Side-chain replacements in a minibinder for a bulb-type lectin domain

The target was a bulb-type lectin domain-containing protein from Clupeocephala, or possibly one domain of it: MSKNYLSKNDELRKGDYLMSNNGNFKAIFQEDGNFVLYGWSPLWASDTCGSDAVRVCMQADCNLVMYNGQSEARWHSNSAKGACNMCRLTLTNDGKLLVDKESEKIWNSDESEGRK

The starting design was a 73-residue helical minibinder: MTFEELMKLSEEVAEMMRKLGEGDYENVDIKEAKRKIELTIENAKKFMKKGKKYLHKATLAFYAAEFHLELLR

Computed backbone of the complex, before any changes:
Amino acid sequence: MSKNYLSKNDELRKGDYLMSNNGNFKAIFQEDGNFVLYGWSPLWASDTCGSDAVRVCMQADCNLVMYNGQSEARWHSNSAKGACNMCRLTLTNDGKLLVDKESEKIWNSDESEGRK
Amino acid sequence: MTFEELMKLSEEVAEMMRKLGEGDYENVDIKEAKRKIELTIENAKKFMKKGKKYLHKATLAFYAAEFHLELLR
Repeated sequence: MSKNYLSKNDELRKGDYLMSNNGNFKAIFQEDGNFVLYGWSPLWASDTCGSDAVRVCMQADCNLVMYNGQSEARWHSNSAKGACNMCRLTLTNDGKLLVDKESEKIWNSDESEGRK
Repeated sequence: MTFEELMKLSEEVAEMMRKLGEGDYENVDIKEAKRKIELTIENAKKFMKKGKKYLHKATLAFYAAEFHLELLR
């Protein structure tokens, strides 16, 4: 069973994905550079199709950031919180991507498309 | 298949899958859904190779259909 979360300092590479625990939602970093949440249809996207991004990182500052091979940012959730934190990215059973810090919701896909 | 027909097919599959997700199994023919999903996958791949004009939408259709096939296994 694929995991539904990405811990701080972990990353998704192209082809990697999160799956909700109920199996009904999938968030995948696609070969075209887009990061997309699927249910019955595409529900949310970073809109980074065609970018040179190679990894999506859940950072310790609680920012979710796409980087290319030269570690240049191509997209981010704009959710940075200064110093080191215990944040994670979770794909919920109701089809949302959520960045949270110890129960505090920092960012979610329903309210934001992120920033390039 | 034309690109417009692919987009319509992808929308039809999404509606069938939405009904299944809501528990409305009586109004969705699973065998027909699988057939349409497989057709979507094959045709989306062709349009992904035709150039940037189609790449974004064809790639979305492809990955959605791949996931729908996983859901119906």

The site comprised target strand residues M19, K26, I28, Q30, V36 and Y38, together with nearby loops that included D32, W40, P42 and C49. The binder's third helix lay across this surface, while M17 and R18 of its first helix met target W40. All structures and outcomes here were computed rather than measured, so every effect on binding is a prediction.

1. Given F67Y/E70A/L71N, the binder was predicted to bind far worse. In its third helix, F67 had nestled among target M19, N24, F25, K26, Y38 and G39, E70 had formed a salt bridge with K26, and L71 had grazed G23 and N24. The variant could not be placed reliably on the target. Burying a hydroxyl or losing the charge pair may have been responsible, but the replacements were not separated. The starting design was kept.

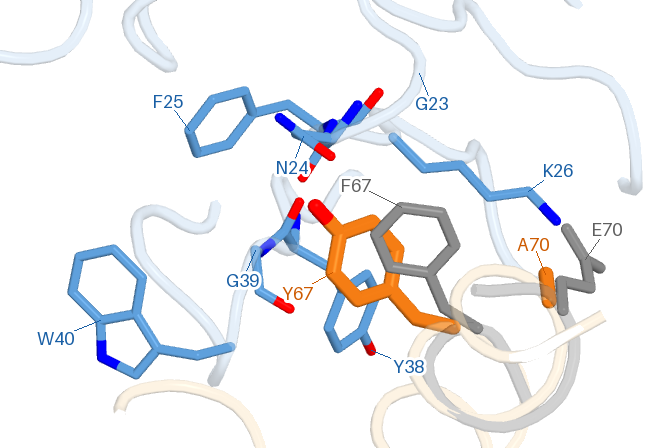
F67Y and E70A laid onto the earlier design's pose, with old side chains gray, new ones orange and target residues, including N24, K26 and Y38, blue. Throughout, dashed lines are the polar contacts of just the one model drawn; the text goes by what most predictions agree on, which may be fewer bonds.

2. When R18W was introduced, the computed verdict was impaired binding. R18, in the binder's first helix, had rested against target W40, and with tryptophan there no dependable pose emerged. A flexible arginine can lie along an indole ring, whereas a second bulky indole may have been hard to accommodate. Arginine stayed.

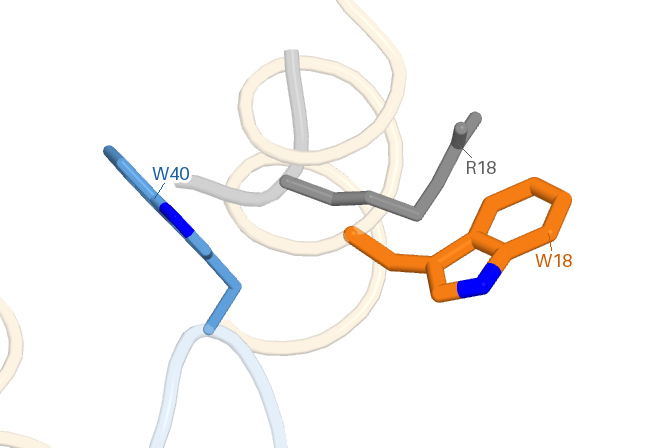
R18W beside target W40.

3. For the E70D variant, the prediction came down to weaker binding. Aspartate preserved the charge that had paired binder E70 with target K26, but the model of the complex became uncertain. Being one methylene shorter, it perhaps could not reach the lysine comfortably, and the replacement was dropped.

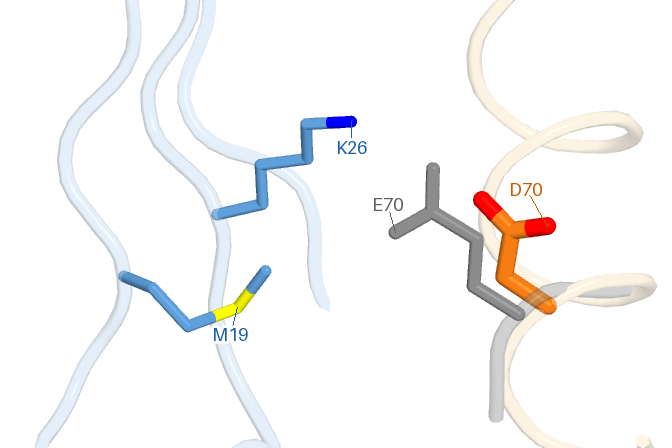
E70D with target M19 and K26.

4. The Y63M variant's predicted engagement with the target faded. Y63, midway along the binder's third helix, had lain against target I28, Q30 and Y38 and hydrogen-bonded to the backbone of E31. Methionine offered neither a flat ring nor a hydroxyl, which may explain why the variant found no clear placement. Tyrosine was retained.

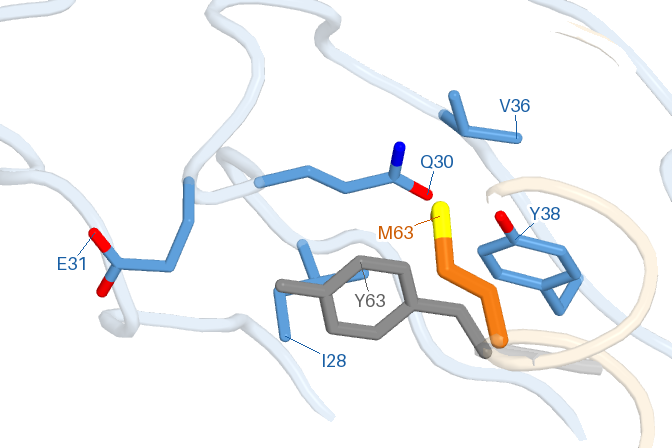
Y63M laid onto the earlier design's pose, near target I28, Q30, E31 and Y38.

5. For M17L, the modelled binding outlook was negative. M17 had touched target W40 from the binder's first helix, and the leucine variant gave no trustworthy complex. Both side chains are hydrophobic, so the difference probably lay in shape, with unbranched methionine adapting more readily to the ring. The starting design remained the best so far.

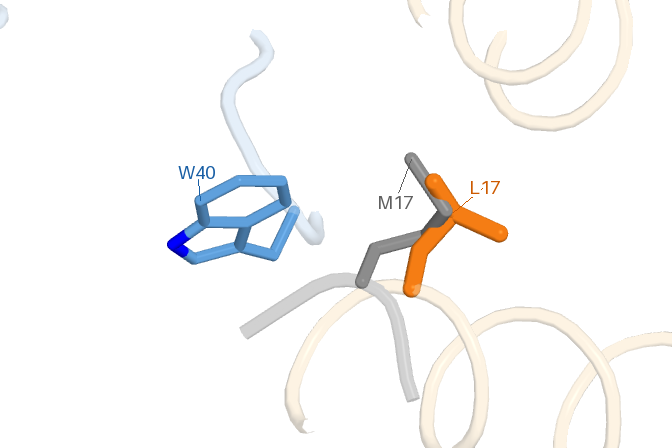
M17L beside target W40.

6. Given H68N, the binder was predicted to bind far better. H68, in its third helix, had leaned on target W40 and hydrogen-bonded to the backbone of G39 and W40. Asparagine kept only the bond to the W40 backbone, while binder L55 gained a contact with target C49. The smaller amide may have satisfied the loop while letting the helix seat more comfortably, although the contacts alone did not explain so large a gain. H68N became the best design so far.

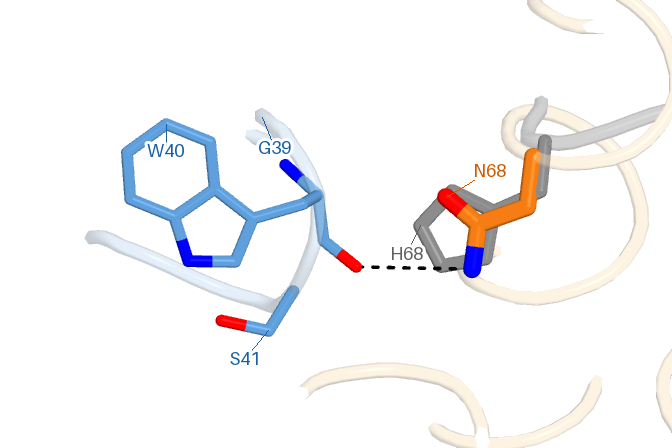
H68N with target G39, W40 and S41.

7. When I30P was added to that design, the computed verdict was improvement. Position 30, in the binder's second helix, made no lasting contact with the target as either residue. Elsewhere, binder A14 and N68 came to rest against target W40. Proline restricts the backbone and may have adjusted how the helices sat together, making the benefit indirect. I30P/H68N was carried forward.

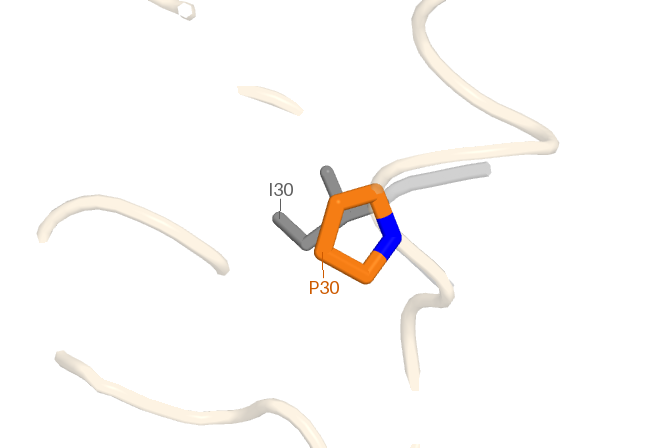
I30P, with no target residue near enough to be drawn.

8. For the L60A variant, the prediction was much weaker binding. L60, in the binder's third helix, had covered target V36 and P42, whereas alanine only brushed Y38. The binder also lost the contacts of A14 with target W40 and of L55 with target C49, along with the N68 hydrogen bond. Leucine seemed both to fill a hydrophobic patch and to steady the wider interface, and it was kept.

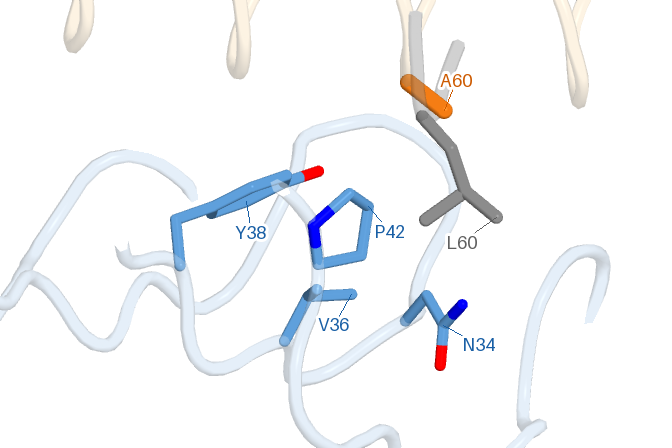
L60A among target N34, V36, Y38 and P42.

9. The R18N variant's predicted engagement fell sharply. Asparagine still touched target W40, as arginine had, and binder L71 now met that residue too, so the contacts did not account for the loss. Taken with R18W, the result suggested that arginine's reach or charge mattered more than contact alone. I30P/H68N remained the best design so far.

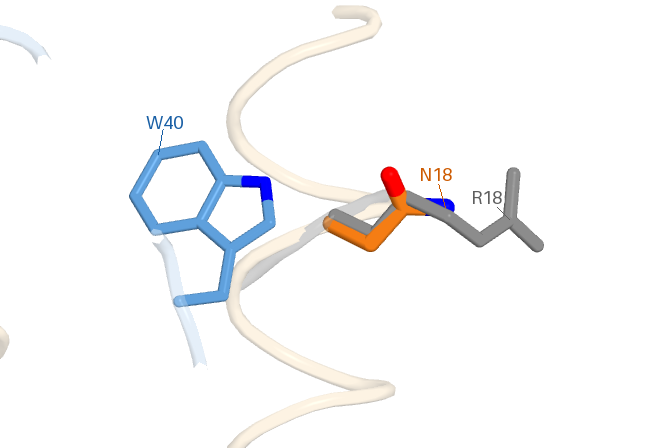
R18N beside target W40.

10. For A14L/F67Y/N68G, the modelled outlook was strongly negative. Binder A14 and N68 had both touched target W40, N68 had bonded to its backbone, and F67 had occupied the neighbouring patch around target F25 and Y38. No reliable pose survived. Glycine removed the bonding amide and may have loosened the helix, while the other replacements added bulk. F67Y had now appeared in two much poorer variants, but never alone. None of the replacements was kept.

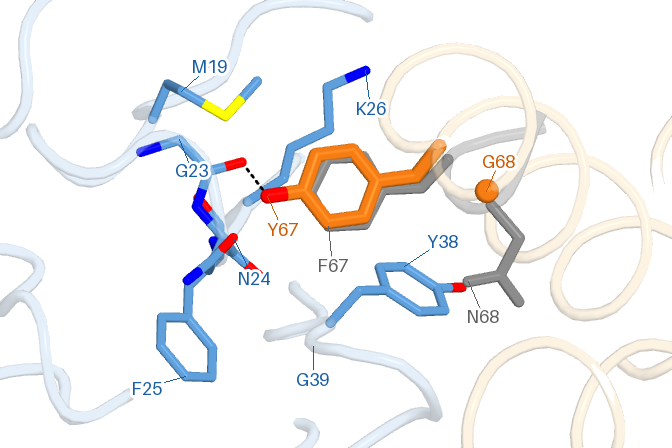
F67Y and N68G near target M19, N24, F25, K26, Y38 and G39.

11. Given M17F, the binder was expected to bind far worse. Phenylalanine lay against target W40 just as methionine had, leaving no change in contacts to explain the result. Since leucine had also fared worse, this first-helix position appeared to favor a slender, flexible side chain over a branched or aromatic one. Methionine stayed.

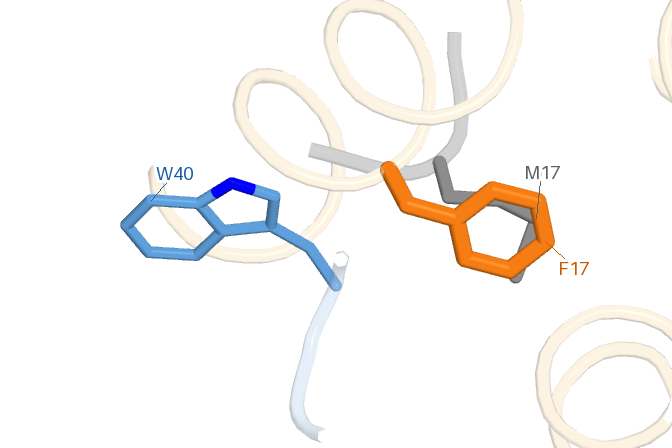
M17F beside target W40.

12. When F67H was introduced, the computed verdict was impairment. The binder's histidine preserved contacts with target F25, K26, Y38 and G39, but it lost M19 and exchanged packing against N24 for a hydrogen bond to that residue's backbone. The new bond apparently did not repay the loss of a larger, nonpolar ring, and phenylalanine was retained.

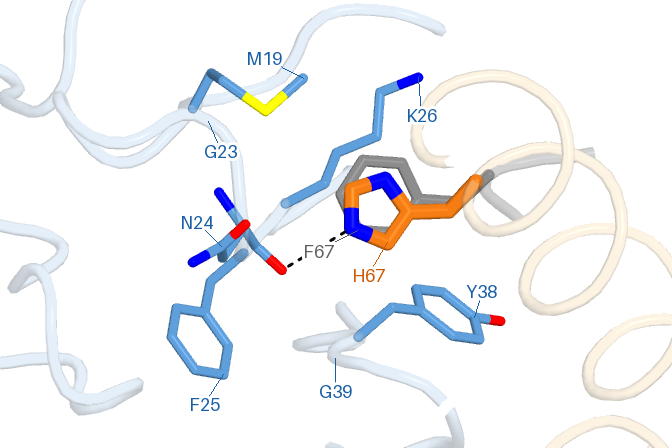
F67H among target M19, N24, F25, K26, Y38 and G39.

13. For the R18A/Y63F/F67N variant, the prediction amounted to much poorer binding. The replacements removed the long side chain that had met target W40, the hydroxyl suited to bonding with the target E31 backbone, and the ring that had sat by target F25 and Y38. The binder's position became uncertain. Any of these losses could have contributed, and the variant was set aside.

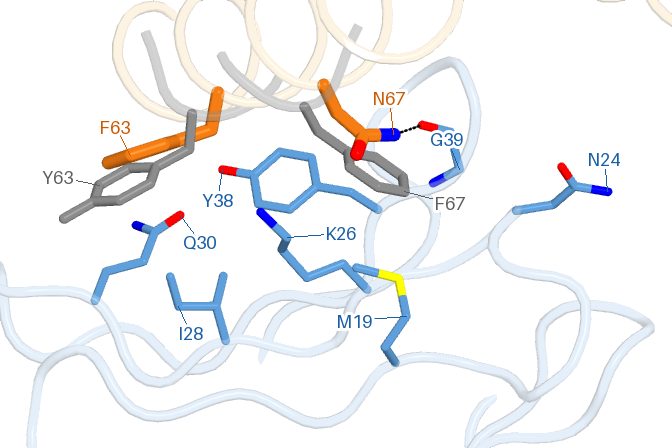
F67N and Y63F near target M19, K26, I28, Q30 and Y38.

14. The F47Y/T59S/F62Y variant's predicted engagement strengthened. In the binder's third helix, T59 had simply rested against target D32, whereas serine formed a hydrogen bond with it, and binder L55 also came into contact with D32. Positions 47 and 62, in the second and third helices, had no persistent target contact before or after. An unbranched serine may have presented its hydroxyl to the carboxylate more easily, but indirect help from the tyrosines could not be excluded. All three replacements joined I30P/H68N in the best design so far.

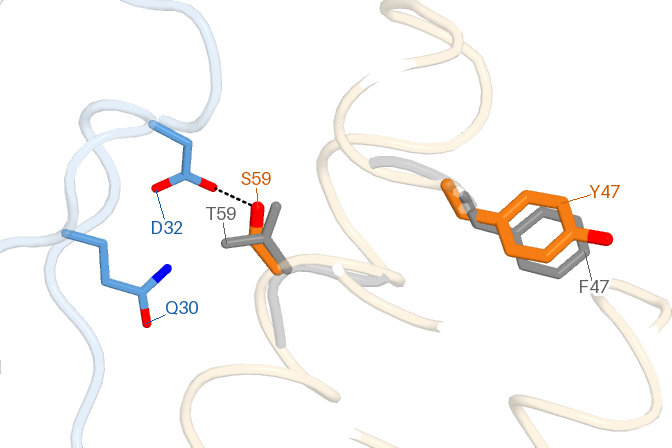
T59S and F47Y, shown with target Q30 and D32.

15. For S59Q/A64P/E70Q, the modelled outlook was markedly worse. Binder S59 had bonded to target D32, A64 had sat against target Y38, and E70 had paired with target K26. The variant yielded no credible arrangement on the target. Proline probably disturbed the third helix, while the glutamines lengthened one polar side chain and neutralized another. Their separate costs were unknown, and none was carried forward.

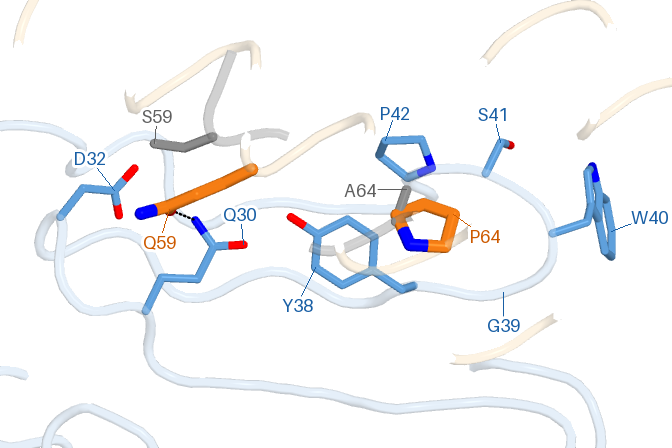
S59Q and A64P near target Q30, D32, Y38 and P42.

16. Given A14L/A64L/F67M, the binder was predicted to bind worse. Binder A14 had only skimmed target W40 and S41, and leucine there pressed on S41. Binder L64 kept alanine's contact with target Y38 and added S41 and P42, while M67 held target N24, F25, K26 and Y38 but lost M19 and G39. Binder L60 shifted from target P42 to Y38, and binder S59 and L71 gained packing against target D32 and N24, respectively. The added bulk may have displaced the helix, or the missing ring may have outweighed the new contacts. The variant was not kept.

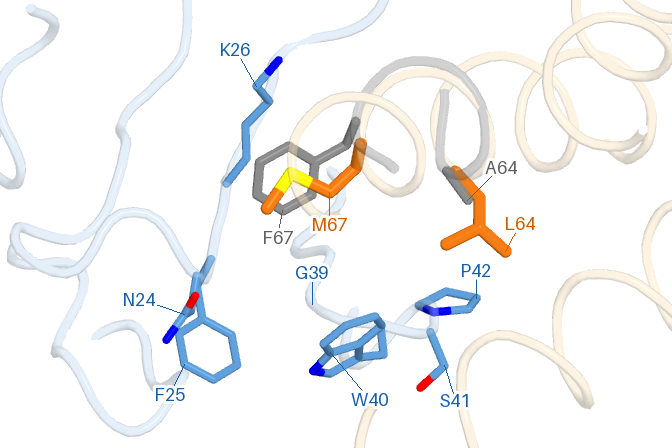
F67M and A64L near target N24, F25, K26, S41 and P42.

The best design overall, I30P/F47Y/T59S/F62Y/H68N, had a confidently modelled interface and was predicted to bind far better than the start: MTFEELMKLSEEVAEMMRKLGEGDYENVDPKEAKRKIELTIENAKKYMKKGKKYLHKASLAYYAAEFNLELLR

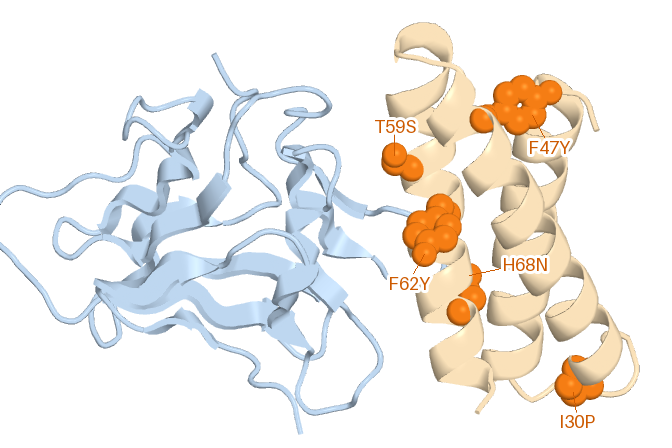
The final complex, with the target pale blue, the binder pale orange and side chains that differ from the start as orange spheres.

The predictions favored a binder whose third helix carried a nonpolar centre: L60 over target V36 and P42, Y63 across target I28, Q30 and Y38 with a bond to the E31 backbone, and F67 in the patch bounded by target M19, F25 and Y38. Around this centre they favored polar side chains of suitable length, namely asparagine at 68 for the target W40 backbone and glutamate at 70 for target K26. Serine at 59, facing target D32, and a small alanine at 64, facing target Y38, also belonged to the preferred design, although neither position was varied alone. Binder L55 and H56 covered target C49, the flexible M17 and R18 suited target W40, and proline at 30 helped from outside the interface.

The predictions argued against shortening binder L60 or E70, exchanging Y63 for methionine or F67 for histidine, and putting branched, aromatic or short side chains in place of the pair at 17 and 18. Added contacts did not by themselves bring better predicted binding, which seemed to depend more on each side chain's shape and reach.